The binder covers a patch of helices and one loop on an Actinomycetes ADP-ribosylglycohydrolase, a surface that mixes aromatic and aliphatic side chains with charged ones.

Target sequence: MVPLLSSATAAGDDRDAAEHGVAITGSEPSQWNTYSRGMHSHLSFHNPPALPHDVVVGTLERALGDQAHEPEAAGVLVGSALSDDDREFVEHWCVQVGTRAVSGSPLLGLAGLCLGHTARRFGRLSDEAVALAYSLAARAEVDASDVDGRALDGLDDVRSFLHLW

Starting minibinder, 63 residues: MLPRSFIDRFAEHVRHVYPEVYEALQAAGSDEERAEIIRAVVDSIPEGVLSLRMRREYEEYRR

Every structure and binding effect here is computed, not measured. Each variant is made from the best design so far, the incumbent, and a substitution is kept only if it improves predicted binding.

## V49H

Binder loop residue V49 grazes target N47, L82 and H117. Is V49H bad news for binding?

Prediction: Yes, binding suffers. Histidine hydrogen-bonds to target N47 and rests against L82, but the binder shifts and its V17 leaves L82. The larger ring may displace useful neighbors.

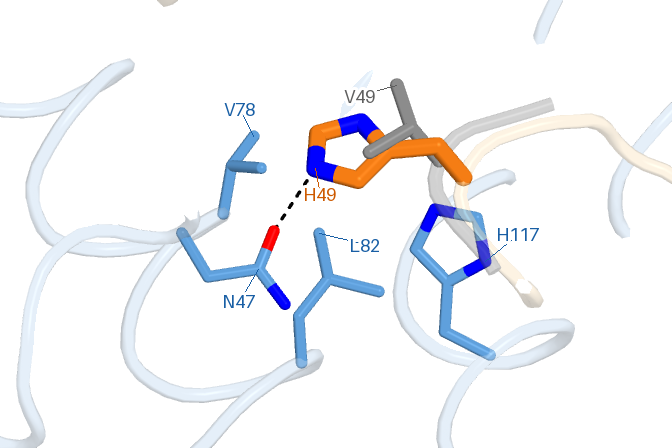
V49H with target N47, L82 and H117, showing the old side chain in gray, the new in orange and target residues in blue. Here and below, any dashes link polar atoms that lie close in one sampled model; the text follows the consensus of the predictions, so the two can differ.

## Y18N

Binder loop residue Y18 touches target G21, F45 and H46, hydrogen-bonding to the H46 backbone. Could Y18N cost some grip?

Prediction: Yes, the grip loosens. Asparagine keeps target F45 and bonds to the target's S44 backbone, but binder V17 loses its packing. The aromatic ring probably helps seat this region.

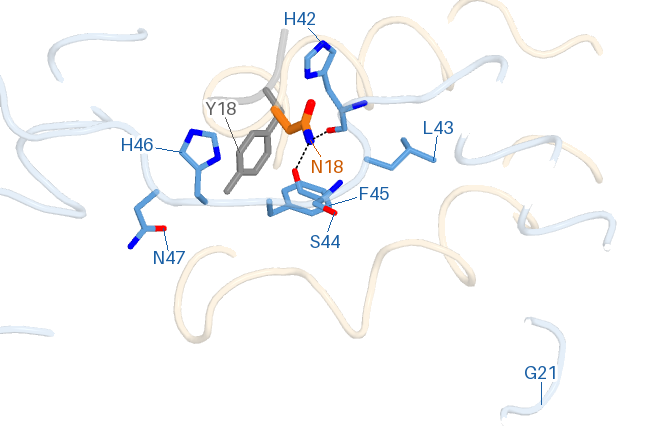
Y18N beside target S44, F45 and H46.

## H13A

In binder helix 1, H13 lies against target L113 and hydrogen-bonds to D153. True or false: H13A binds about as well as the incumbent?

Prediction: False; it binds worse. Alanine merely brushes target R150, apparently too short to replace the ring's contacts.

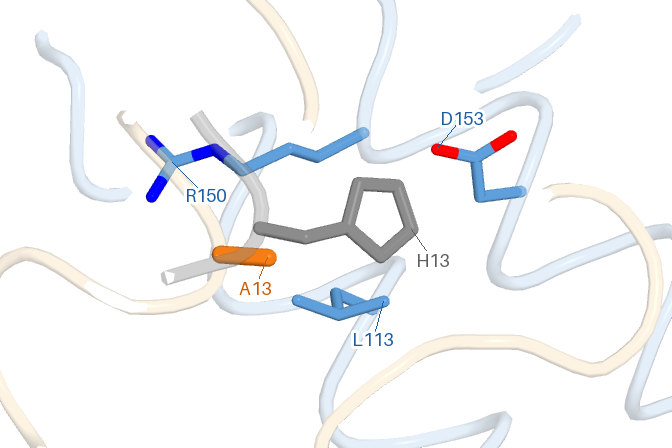
H13A with target L113, R150 and D153.

## G29V

Binder loop residue G29 has no lasting target contact. Does G29V hurt binding?

Prediction: No, it is about neutral. The pose shifts, but valine finds no partner either, which may explain the tolerance.

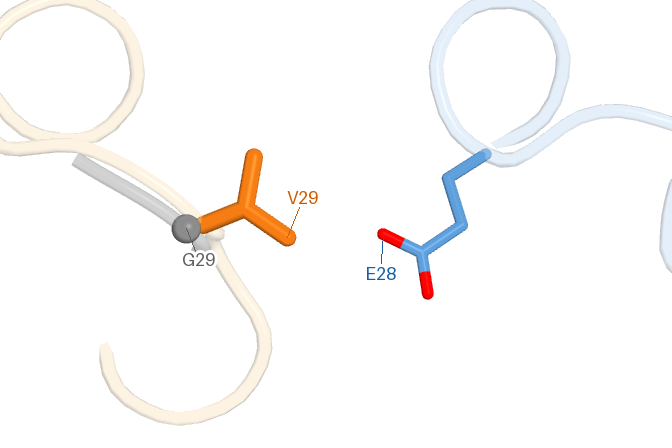
G29V with target E28.

## R53Q

In binder helix 4, R53 forms salt bridges with target D153 and D156. Could R53Q loosen the hold?

Prediction: No, the hold stays much as before. Glutamine only skims these aspartates and D157. Perhaps the bridges barely repay the cost of taking charges out of water.

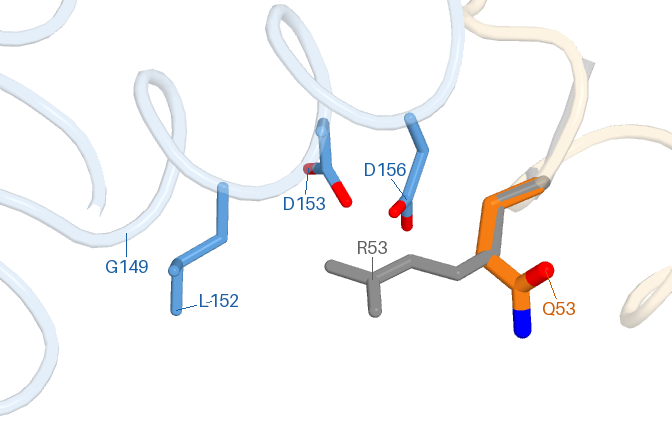
R53Q near target D153 and D156.

## E20V

In binder helix 2, E20 lightly touches target V22 and I24. E20V and the incumbent bind about equally: true or false?

Prediction: True. Valine makes no consistent contact, suggesting those glancing touches contribute little.

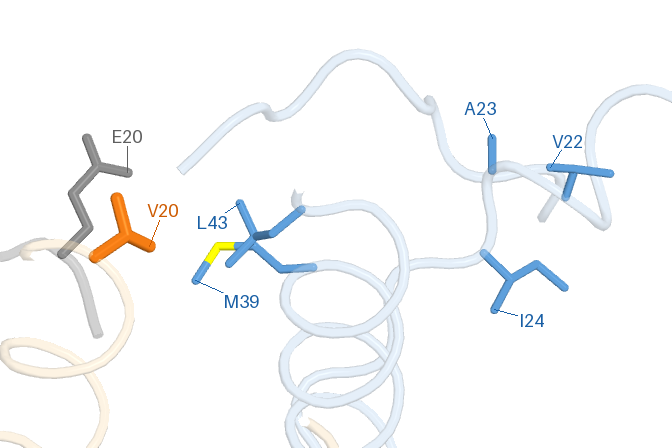
E20V with target V22 and I24.

## I45V

Binder loop residue I45 leans on target F45. Does I45V spell trouble?

Prediction: Yes, binding weakens. Valine still meets target F45, while binder E12 loses target R150. With one carbon fewer, it probably covers the ring less fully.

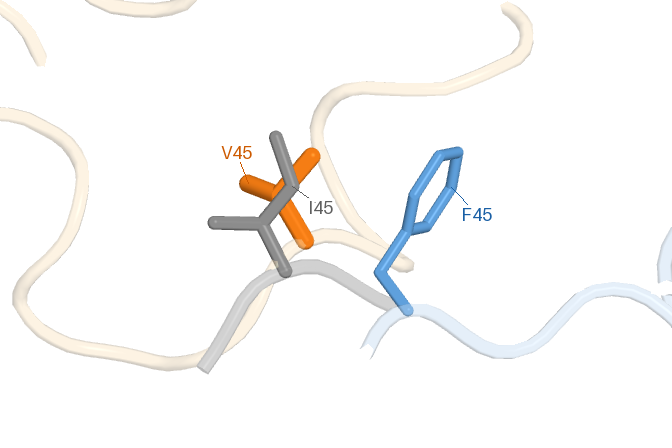
I45V beside target F45.

## V17M

In binder helix 1, V17 sits against target P48, V78 and L82. Might V17M weaken the grip?

Prediction: No, the grip tightens, and this variant becomes the incumbent. Methionine keeps target V78 and L82, while binder Y18 moves its hydrogen bond from the target's H46 backbone to N47. A longer, flexible side chain plausibly fits this nonpolar patch better.

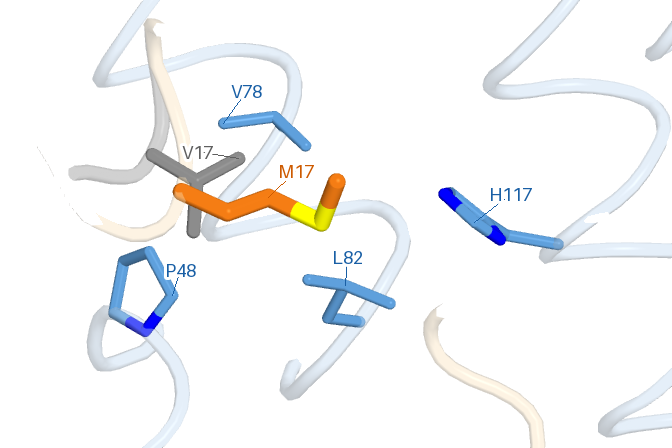
V17M with target P48, V78 and L82.

## D31V

In binder helix 3, D31 has no stable target partner. True or false: D31V leaves binding about level?

Prediction: False; binding is far worse, with no reliable placement of the binder. Contacts do not explain this, though aspartate often stabilizes the start of a helix, which valine does poorly.

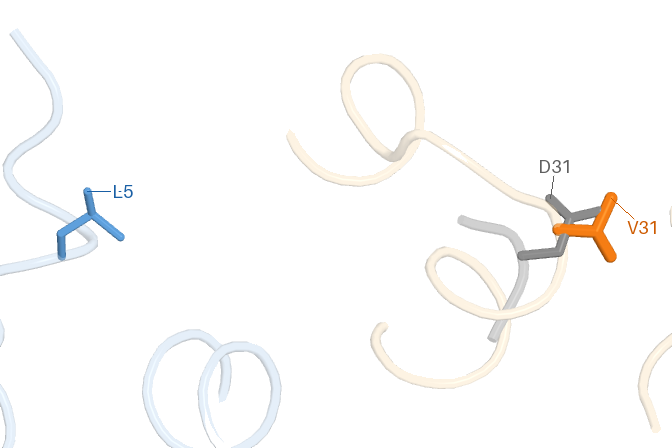
D31V with target L5.

## A28S

Binder loop residue A28 makes no sustained target contact. Is A28S bad news?

Prediction: No, the news is neutral. Serine also stays unengaged, so its hydroxyl presumably faces water.

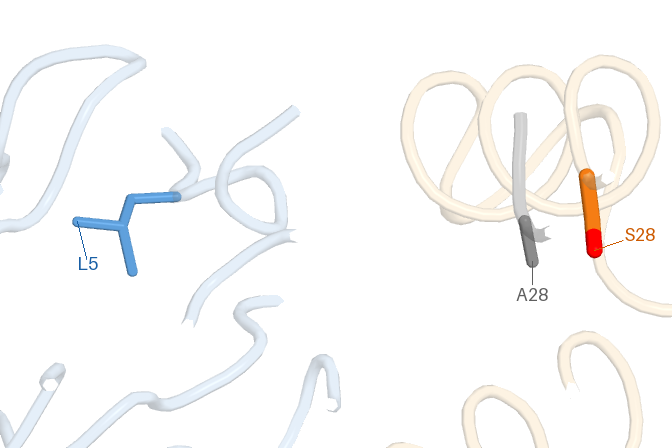
A28S with target L5.

## I37V

In binder helix 3, I37 touches target W32 in the starting design but has no steady contact in the incumbent. Could I37V cost any grip?

Prediction: Yes, a great deal, and no dependable pose emerges. The incumbent's contacts offer no explanation; the lost bulk may support the binder's fold.

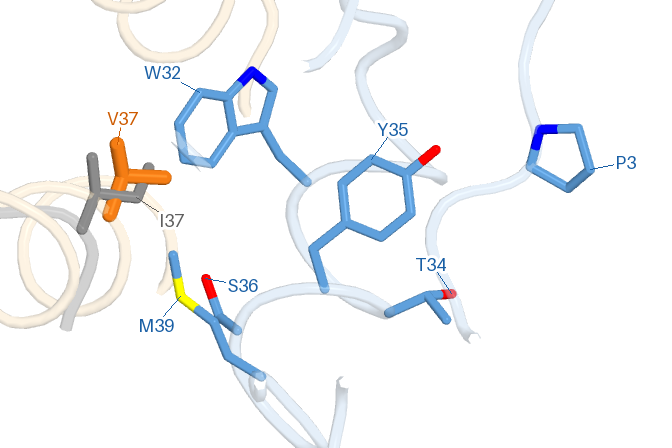
I37V with target W32, Y35 and M39.

## I37L

The incumbent retains I37, still without a firm target contact. I37L binds about equally: true or false?

Prediction: True. Leucine reaches target W32 without a clear benefit. It matches isoleucine's volume, unlike valine, so size may matter more here than branching.

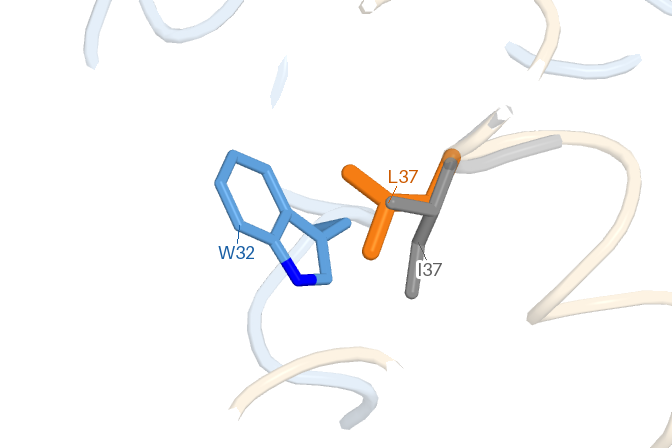
I37L beside target W32, with the old binder laid onto the new pose.

## V21I

In binder helix 2, V21 rests on target F45. Does V21I harm binding?

Prediction: Yes, severely. Isoleucine keeps that contact, but the pose shifts and binder I45 loses target F45. The extra carbon may crowd a closely fitted group around the ring.

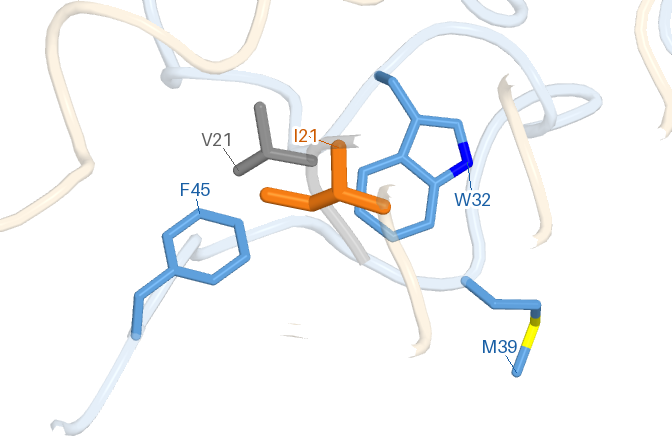
V21I with target W32, M39 and F45.

## H16M

In binder helix 1, H16 covers target A74. Could H16M make the hold slip?

Prediction: Yes, it loosens greatly. The binder's placement becomes too uncertain to assign new contacts. Histidine's flat shape or polarity may matter here.

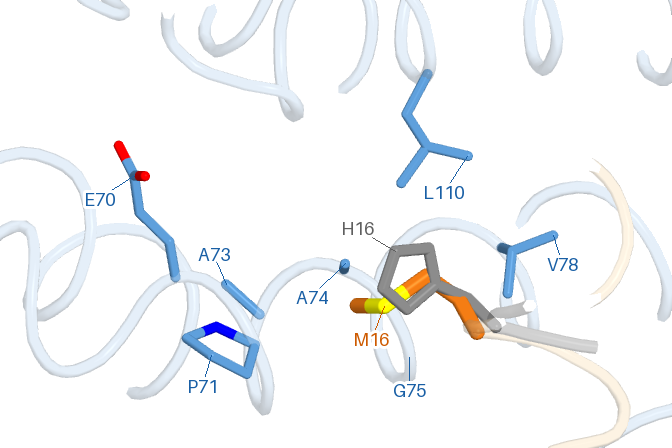
H16M near target A74 and V78, with the variant laid onto the earlier design's pose.

## G48D

Binder loop residue G48 hydrogen-bonds through its backbone to target R120. True or false: G48D roughly matches the incumbent?

Prediction: False; it binds far worse. Yet aspartate bonds to target N47, its backbone bonds to H117, and binder E47 gains a salt bridge with target R120. Loop strain or a partly buried charge could outweigh these additions.

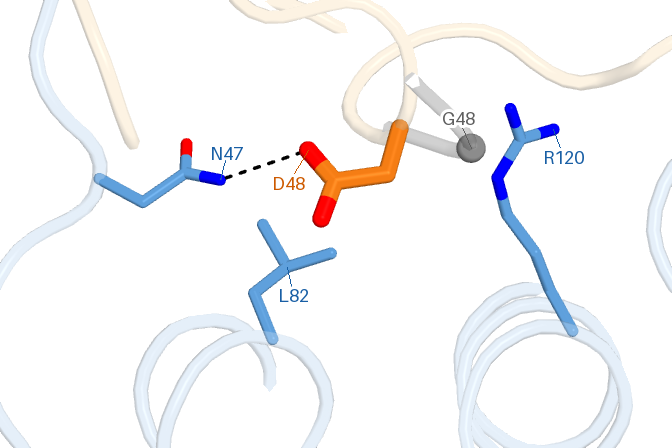
G48D with target N47, L82 and R120.

## M17Y

Back in binder helix 1, M17 contacts target V78 and L82. Is M17Y bad news for binding?

Prediction: No, good news: binding rises, making this variant the incumbent. Tyrosine keeps both contacts, adds target L113 and H117, and hydrogen-bonds to H117. Its ring likely fills the nonpolar patch while its hydroxyl suits the polar edge. Meanwhile, binder S51 replaces H13 as a hydrogen-bond partner of target D153.

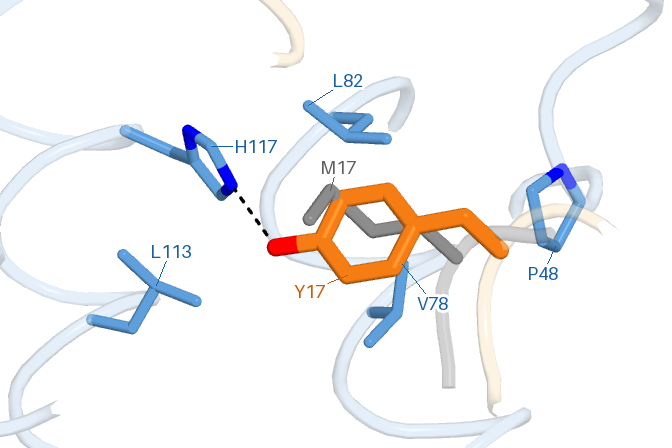
M17Y with target V78, L82, L113 and H117.

## P19H

At the start of binder helix 2, P19 has no persistent target contact. Could P19H weaken the grip?

Prediction: Yes, sharply. Histidine finds no partner, binder Y17 loses its packing against target H117, and binder G48 loses its bond to target R120. Proline's rigidity may keep the neighboring interface residues aligned.

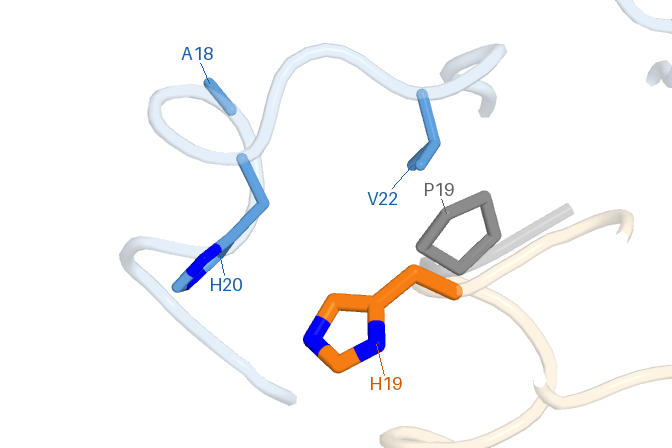
P19H with target A18, H20 and V22.

## What the target wants

The best design differs from the start only by V17Y, reached through methionine, and is predicted to bind far better.

Final sequence: MLPRSFIDRFAEHVRHYYPEVYEALQAAGSDEERAEIIRAVVDSIPEGVLSLRMRREYEEYRR

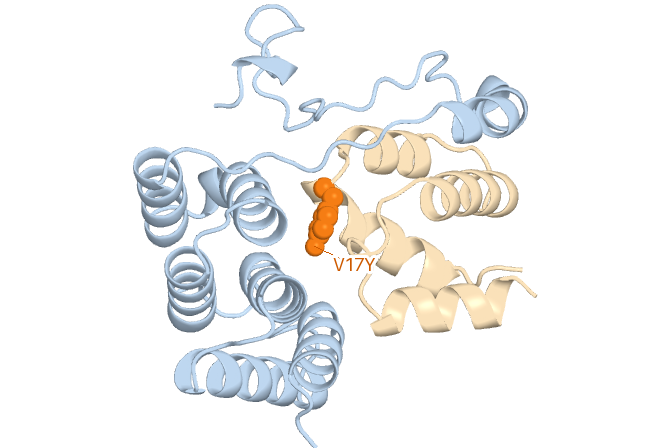
The final complex, with the target pale blue, the binder pale orange and the V17Y side chain as orange spheres.

The predictions favor a large aromatic side chain with a polar tip at binder position 17, spanning target V78, L82, L113 and H117. Nearby, they favor keeping the binder's rings: H13 on target L113, H16 on target A74, and Y18 along target F45, H46 and N47.

Target F45 appears to want closely sized nonpolar partners, with valine at binder position 21 and isoleucine at 45. Binder position 37 accepts isoleucine or leucine. Binder S51, L52 and R53 meet the target's acidic stretch around D153 and D157, although the salt bridges seem dispensable in the starting design.

The predictions argue against trimming binder I37 or I45, enlarging V21, putting histidine at 49 or trading G48 for aspartate. They also favor keeping binder P19 and D31, which may shape the binder without steadily touching the target.